The target was a helix-turn-helix domain-containing protein from Staphylococcaceae.

Target sequence: MFLTVKETAELLRMSERQVYKLIQQNVIPHIKIKGKILVEREELLLSIKHKEDSDNAKNKTTTITD

Starting nanobody, numbered sequentially along the chain: QVQLVESGGGLVQAGGSLRLSCAASGRFSIILWDGWFRQAPGKERDIVAAINSSKGDTYYADSVKGRFTISRDNAKNTVYLQMNSLKPEDTAVYYCNALYLEAGGKGFGASWGQGTQVTVSS

In silico complex, binder last:
């Protein structure tokens, strides 16, 4: 279950710019997926991060594509 | 579903200190972050400080950096704002706020406290 930046701003009664600023400071738990920033509880994000780190340890740097 | 109760406001002279508290209660799965906001008469509500509830990372508005400290007691679900070196321009109603995940998979919610007056006289 995720919130968008817009939904987070509506819930917290602040501008999207302010929410983005807080995300940049790591105050609001978030993840970036396909260019979108999504808000989620920290424990779920840690599970996702752990899986990515394991996969990245097996994979090399990104391939250059045309 | 989450109630926030603020305390610790009052009248203080410039240069003095106050400590605000905000206790969370009610039914929730987890609190994601806590924030302190303030609103002076005729002004928009501004964020003062915020804290990531699990990692403890913090944010401070430039106007309060070095003077205010936000902290959280996770066992008590209570967030604090230690306000030092207070100035007359800090006079405002201070509101606490929390972003949380509702119990029972109902999604995210937000709650605000009732507000506590801080008045700094010169």
């Amino acid at each position: 279950m995720f919130l968008t930046v817009k939904e987070t701003a509506e819930l917290l009664r602040m501008s999207e710019r302010q929410v983005y600023k807080l995300i940049q400071q790591n105050v609001i738990p978030h993840i970036k997926i396909k260019g979108k920033i999504l808000v989620e509880r920290e424990e779920l994000l840690l599970s996702i991060k752990h899986k990515e780190d394991s996969d990245n340890a097996k994979n090399k740097t990104t391939t250059i594509t045309d | 579903q989450v109630q926030l109760v603020e305390s610790g406001g009052g009248l203080v002279q410039a240069g003095g200190s106050l400590r605000l508290s905000c206790a969370a209660s009610g039914r929730f799965s987890i609190i994601l972050w806590d924030g302190w906001f303030r609103q002076a008469p005729g002004k928009e509500r501004d964020i003062v400080a915020a804290i990531n509830s699990s990692k403890g990372d913090t944010y401070y508005a430039d106007s309060v950096k070095g003077r205010f400290t936000i902290s959280r007691d996770n066992a008590k679900n209570t967030v604090y704002l230690q306000m030092n070196s207070l100035k007359p321009e800090d006079t405002a109603v201070y509101y606490c706020n929390a972003l949380y995940l509702e119990a029972g998979g109902k999604g995210f919610g937000a709650s605000w406290g009732q507000g506590t007056q801080v008045t700094v006289s010169s």

Every structure and effect described here came from computer modelling rather than measurement.

In terms of predicted binding, valine in place of the binder's Ser54, tyrosine in place of Phe108 and asparagine in place of Gly109 were a step backward from the starting design, which remained the reference. Phe108, in CDR3, had rested on the target's Phe2 and Leu3. The variant had no reliable pose, so its contacts could not explain the loss.

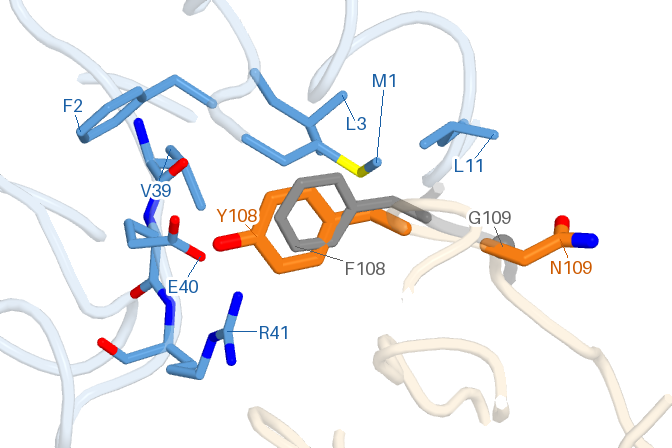
Tyr108 and Asn109 near target Leu3 and Leu11, with old side chains gray, new ones orange and target residues blue. These views use one predicted model apiece and draw its polar contacts as dashes; a bond that most other predictions lack is treated as absent in the text.

With arginine in place of Lys55, glutamate in place of Leu101 and tryptophan in place of Ala110, the target was predicted to be bound less well. The original residues had lain against the target's Glu42, Arg41 and Leu11, respectively. Tryptophan may have been too bulky, but no dependable pose emerged to show it.

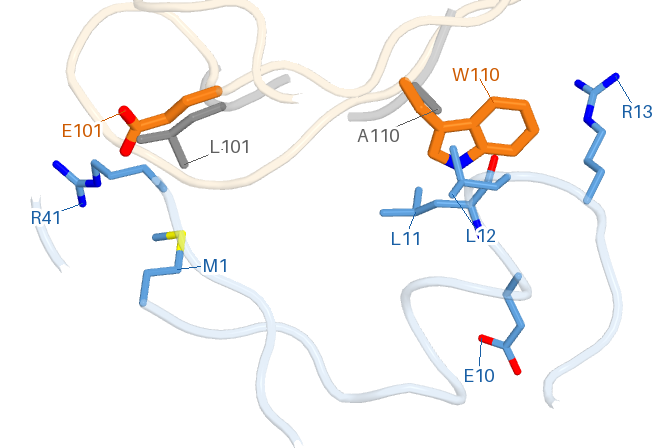
Trp110 and Glu101 with target Leu11, Leu12 and Arg41.

The computed affinity of a variant with phenylalanine in place of Asn52, threonine in place of Tyr59 and lysine in place of Leu99 came out behind. Asn52, in CDR2, had hydrogen-bonded to the target backbone at Asn26 and Val27, which a phenylalanine side chain cannot do. That was one possible cost, though the complex could not be modelled with confidence.

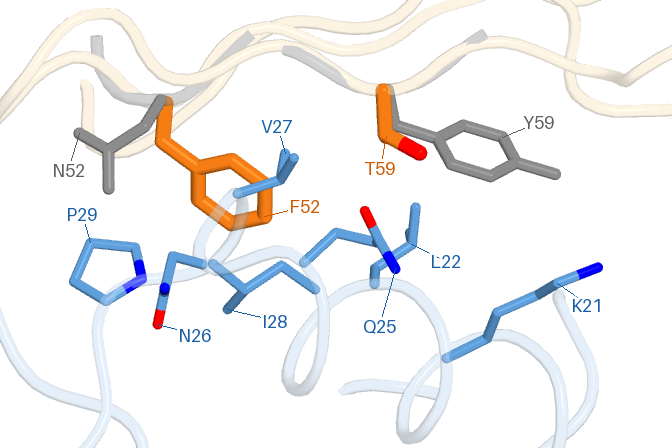
Phe52 and Thr59 with target Leu22, Asn26 and Val27.

Valine in place of Ser54 and tyrosine in place of Phe108, now without the swap at 109, were dropped for weaker predicted binding. Ser54 had only grazed the target's Glu42, and the pose was again uncertain. Asn109 was therefore not needed for the earlier loss.

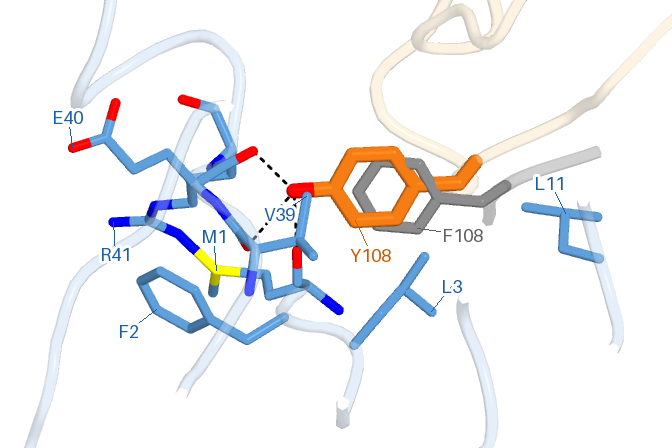
Tyr108 in place of phenylalanine, near target Phe2, Leu3 and Glu40.

With tyrosine in place of Trp33, the binder outperformed the reference in the prediction and replaced it. This CDR1 residue kept the target's Leu12, Leu22 and Val27 and traded Met14 for Ile28. Elsewhere, binder Lys55 gained a salt bridge to target Glu42, and Trp112 a hydrogen bond to the backbone of target Leu12, although Asn52 lost its bond to target Asn26. The smaller ring perhaps let the binder settle better on this hydrophobic patch.

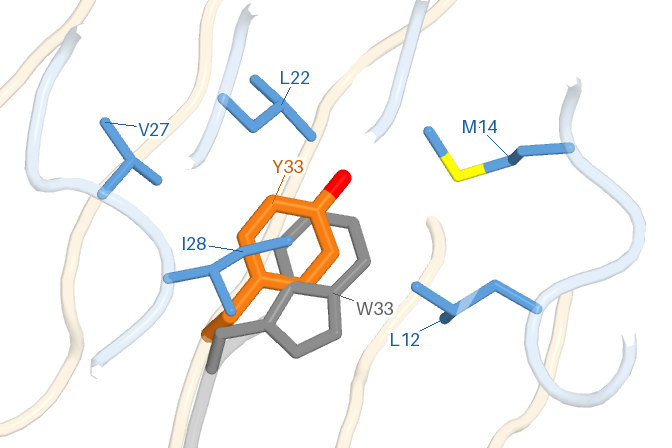
Tyr33 in place of tryptophan, with target Leu12, Met14, Leu22, Val27 and Ile28.

For modelled binding, serine in place of Ile30 and tyrosine in place of Phe108 were an improvement, and both were carried forward. Ser30 hardly met the target. Tyr108 kept the target's Met1 and Leu3, left Phe2, and added hydrogen bonds to Glu40 and Arg41. A ring with a hydroxyl plausibly suited this border between greasy and charged surface. Tyr108 had also appeared in losing variants, so its value seemed to depend on the accompanying residues.

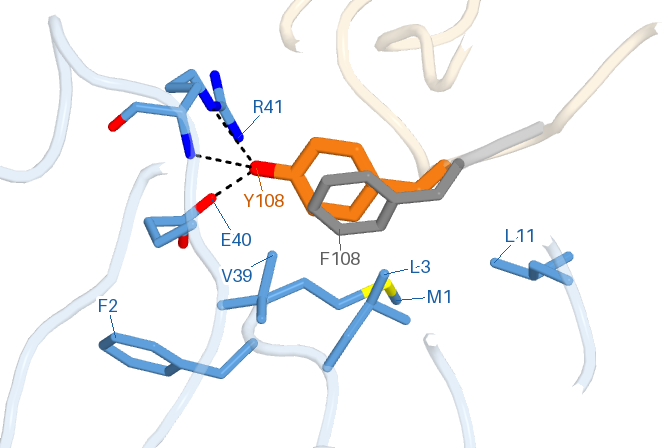
Tyr108 in place of phenylalanine, with target Met1, Leu3, Glu40 and Arg41.

Following valine in place of Ile51 and phenylalanine in place of Ala110, the target was expected to be bound far less well. Ala110 had sat against the target's Leu11 and Leu12. No trustworthy pose resulted, but this second loss involving a large ring at 110 suggested limited room there.

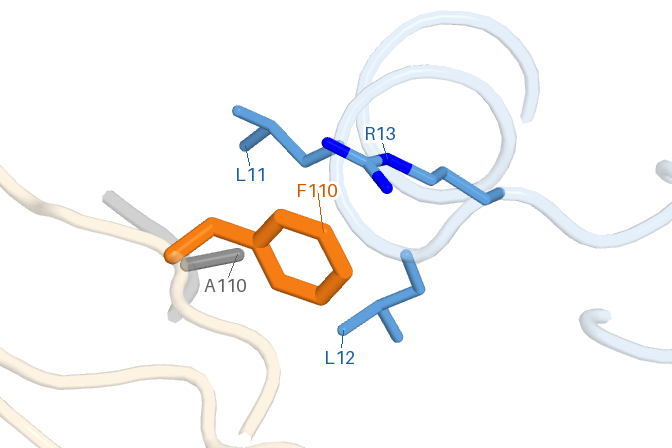
Phe110 in place of alanine, beside target Leu11, Leu12 and Arg13.

Predicted affinity came out far behind with aspartate in place of Ser30, tryptophan in place of Asp57 and tyrosine in place of Asn97. Asp57 had leaned on the target's Asn26, while Ser30 and Asn97 had only brushed its Glu43 and Leu12. Charge repulsion or added bulk could have been responsible, but the pose was too uncertain to tell.

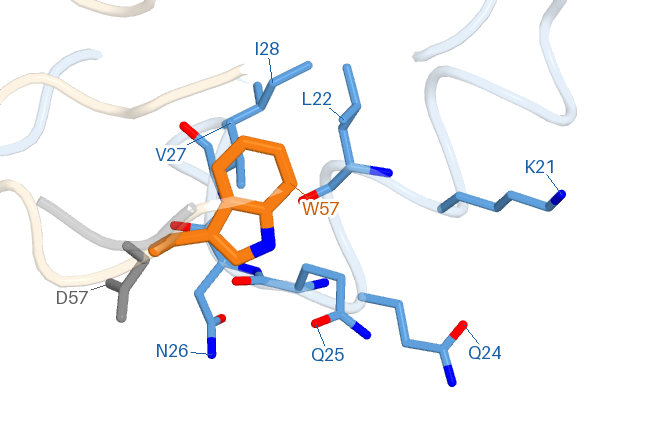
Trp57 in place of aspartate, near target Gln25, Asn26 and Val27.

The variant with serine in place of Tyr33, lysine in place of Asn52 and histidine in place of Lys55 was discarded, with much weaker predicted binding. It had no convincing pose. The swaps removed the ring on the target's hydrophobic patch, the amide bonded to its Asn26 and Glu42, and the salt-bridge partner of that glutamate, so any of them could have mattered.

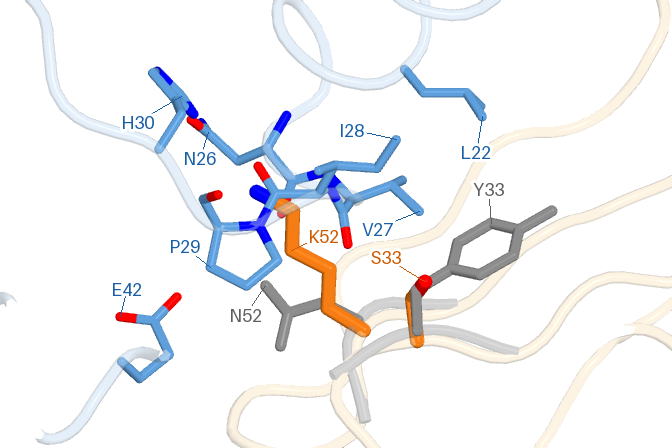
Lys52 and Ser33 with target Leu22, Asn26, Val27 and Glu42.

Given aspartate in place of Tyr108, the modelled binder fell far short of the reference. The hydrogen bonds to the target's Glu40 and Arg41 vanished, and only the packing against Leu3 survived. The new carboxylate also lay near target Glu40, so this single swap probably added repulsion to the cost of losing the ring.

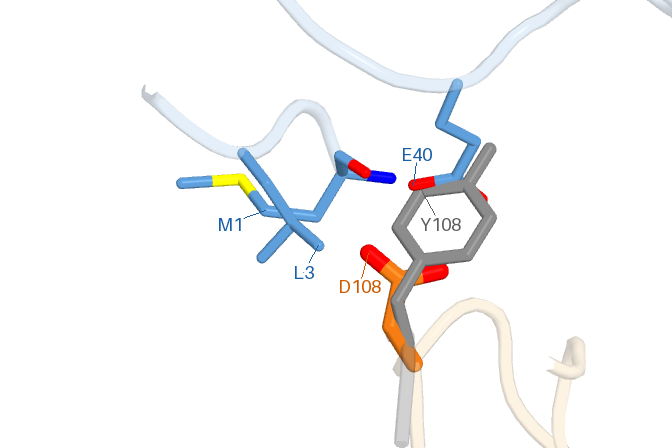
Asp108 in place of tyrosine, with target Met1, Leu3 and Glu40.

In predicted binding, isoleucine in place of Leu32, phenylalanine in place of Tyr33 and asparagine in place of Asp57 were a setback. Phe33 and Asn57 kept their predecessors' contacts. Ile32, which branches closer to the backbone than leucine, held the target's Pro29 but lost Arg41. Binder Asn52 also lost its bond to the backbone of target Asn26, and either loss may have contributed.

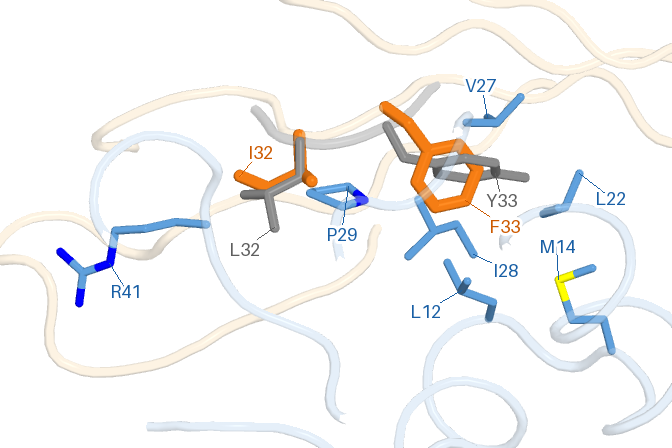
Phe33 and Ile32 with target Leu12, Ile28, Pro29 and Arg41.

After glutamate in place of Asp57 and serine in place of Tyr108, the model had the target bound more weakly. Glu57 still rested on the target's Asn26, whereas Ser108 retained only Leu3. A hydroxyl on so short a side chain apparently could not reach the target's Glu40 and Arg41.

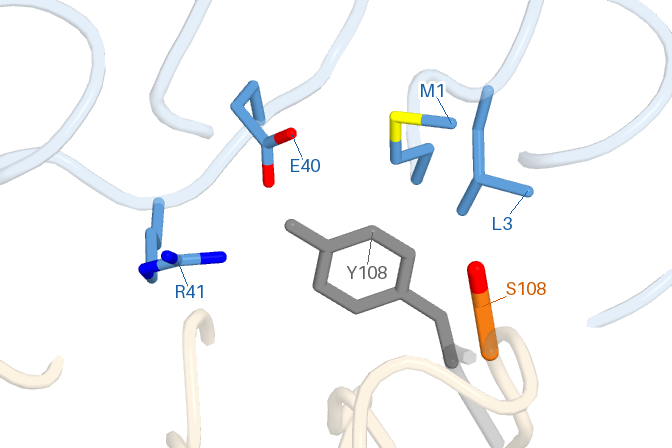
Ser108 in place of tyrosine, with target Leu3, Glu40 and Arg41.

The expected affinity with valine in place of Ile51, proline in place of Tyr59 and phenylalanine in place of Leu99 trailed far behind. Tyr59 had covered the target's Leu22 and Gln25, while the other two had made only glancing contacts. Proline might have disturbed the binder's backbone, but without a reliable pose the cause stayed open.

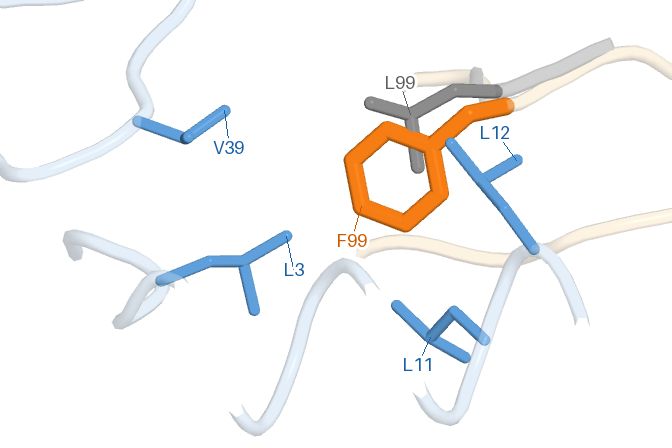
Phe99 in place of leucine, among target Leu3, Leu11, Leu12 and Val39.

Asparagine in place of Leu32, alanine in place of Ser53 and asparagine in place of Asp57 were set aside, as predicted binding was much weaker. Position 53 made no lasting contact, and 57 stayed on the target's Asn26. Asn32 kept the target's Pro29 but lost Arg41, hinting that leucine's hydrocarbon suited this spot better than a polar amide.

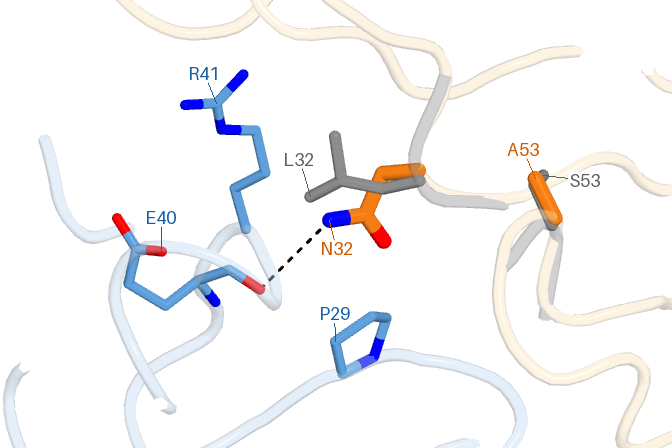
Asn32 and Ala53 with target Pro29, Glu40 and Arg41.

With asparagine in place of Asp57, glycine in place of Lys106 and asparagine in place of Gly109, the binder was predicted to outperform the reference and took its place. Asn57 added the target's Val27 to its contact with Asn26, perhaps because a neutral amide sat more easily there. Binder Leu99 gained target Leu3, while Tyr33 lost target Leu22. Positions 106 and 109 had little contact, and Asn57 had featured in losing variants too, so no one swap earned the credit.

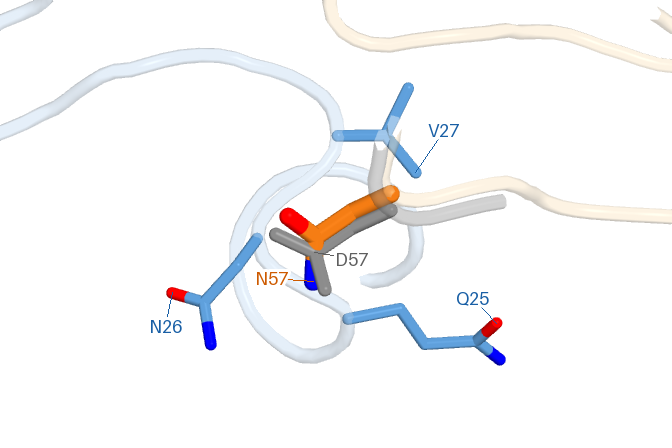
Asn57 in place of aspartate, beside target Gln25, Asn26 and Val27.

Computed binding improved with leucine in place of Tyr33, asparagine in place of Asp34 and valine in place of Ser54, making this variant the reference. Leu33 kept the target's Leu12 and Ile28 but released Val27, whose backbone gained a hydrogen bond from binder Asn52. Binder Leu99 picked up target Leu11. Val54 lay on target Glu42 as serine had, and Asn34 made no regular contact. The gain may have come from a better overall fit, and it showed that position 33 did not need a ring.

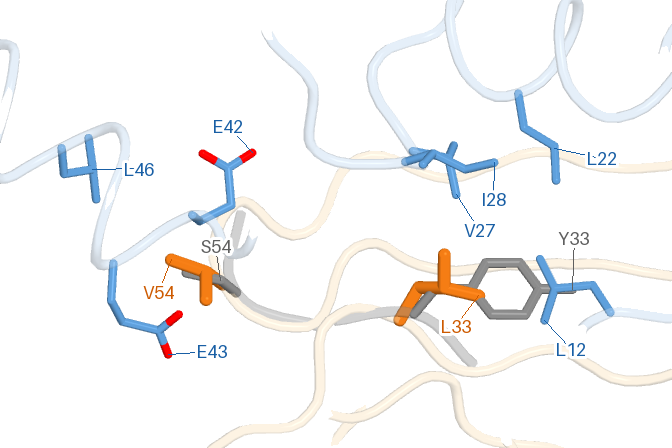
Leu33 and Val54 with target Leu12, Ile28 and Glu42.

Following aspartate in place of Ala50, the target was predicted to be bound much more weakly. This CDR2 alanine had only skimmed the target's Leu22 and Val27. The variant had no dependable pose, but a charge beside those hydrophobic residues would probably have been costly to bury.

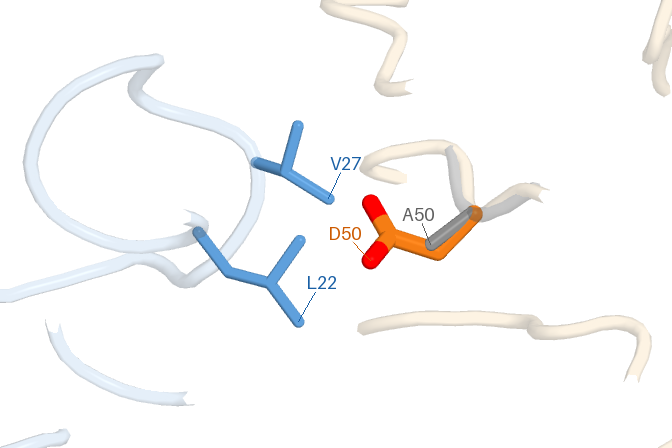
Asp50 in place of alanine, near target Leu22 and Val27.

Modelled affinity came out far behind with asparagine in place of Val54, phenylalanine in place of Leu99 and proline in place of Tyr108. Phe99 reached more of the target, adding Leu12 and Val39. However, Pro108 lost the hydrogen bonds to target Glu40 and Arg41, Asn54 drew back from target Glu42, and Leu33 left target Leu12. The extra packing apparently could not offset such losses.

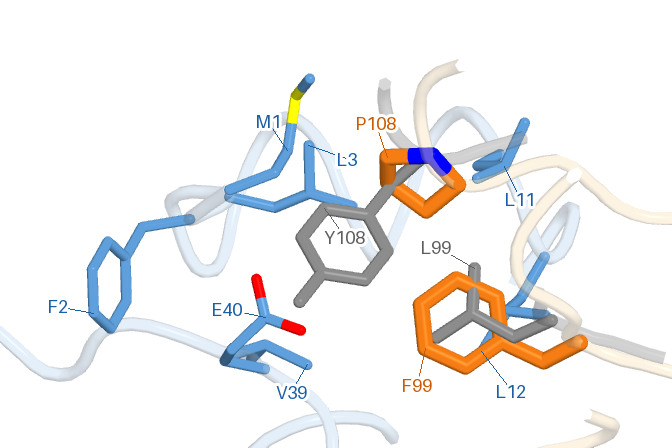
Pro108 and Phe99 with target Leu3, Leu11, Val39 and Glu40.

The variant with tryptophan in place of Leu32, tyrosine in place of Leu101 and tyrosine in place of Asn109 was dropped for far weaker predicted binding. Trp32 kept the target's Pro29 and Arg41 and added Val39, while both tyrosines kept the old contacts. Elsewhere, gains and losses were mixed, with binder Asn52 losing its bond to target Asn26 and Tyr108 leaving target Phe2. The contacts did not clearly explain so large a fall.

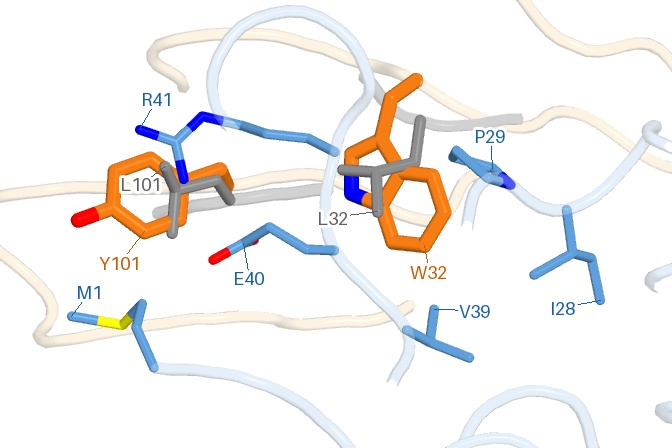
Trp32 and Tyr101 with target Pro29, Val39 and Arg41.

The best design overall carried Ser30, Leu33, Asn34, Val54, Asn57, Gly106, Tyr108 and Asn109. It had a confidently modelled interface and was predicted to bind far better than the starting nanobody.

Its sequence: QVQLVESGGGLVQAGGSLRLSCAASGRFSSILLNGWFRQAPGKERDIVAAINSVKGNTYYADSVKGRFTISRDNAKNTVYLQMNSLKPEDTAVYYCNALYLEAGGGGYNASWGQGTQVTVSS

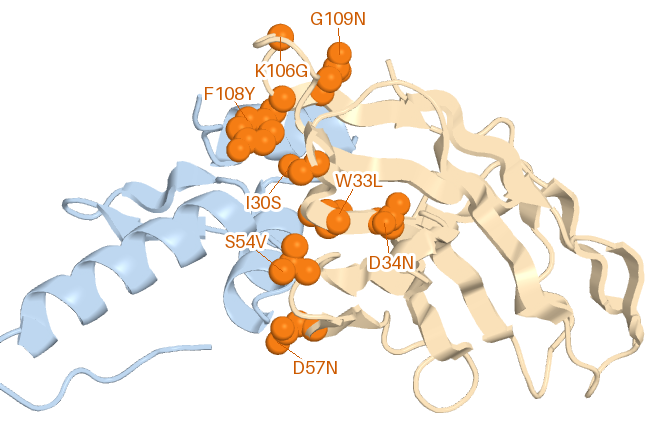
The whole final complex, with the target pale blue, the binder pale orange and side chains that differ from the start as orange spheres.

Against this target, the predictions favored hydrophobic packing edged with hydrogen bonds. Binder position 108 did best with tyrosine, which covered the target's Met1, Phe2 and Leu3 and bonded to its Glu40 and the backbone of Arg41. Position 33 favored a medium-sized hydrophobic side chain against target Leu12 and Ile28. The best design also kept Leu32 on target Pro29 and Arg41, Leu99 on Leu3 and Leu11, Leu101 on Arg41 and Tyr59 on Leu22. In CDR2, it used Asn52 to bond to the target backbone at Asn26 and Val27, a neutral Asn57 alongside, and Lys55 to pair with target Glu42.

The clearest things to avoid, each tested alone, were aspartate at binder positions 50 and 108. Large rings at 110, short side chains at 108 and replacements for Leu32 or Asn52 also accompanied predicted losses, though mostly in combination with other swaps. Throughout, the predictions favored a compatible set of side chains over simply adding bulk.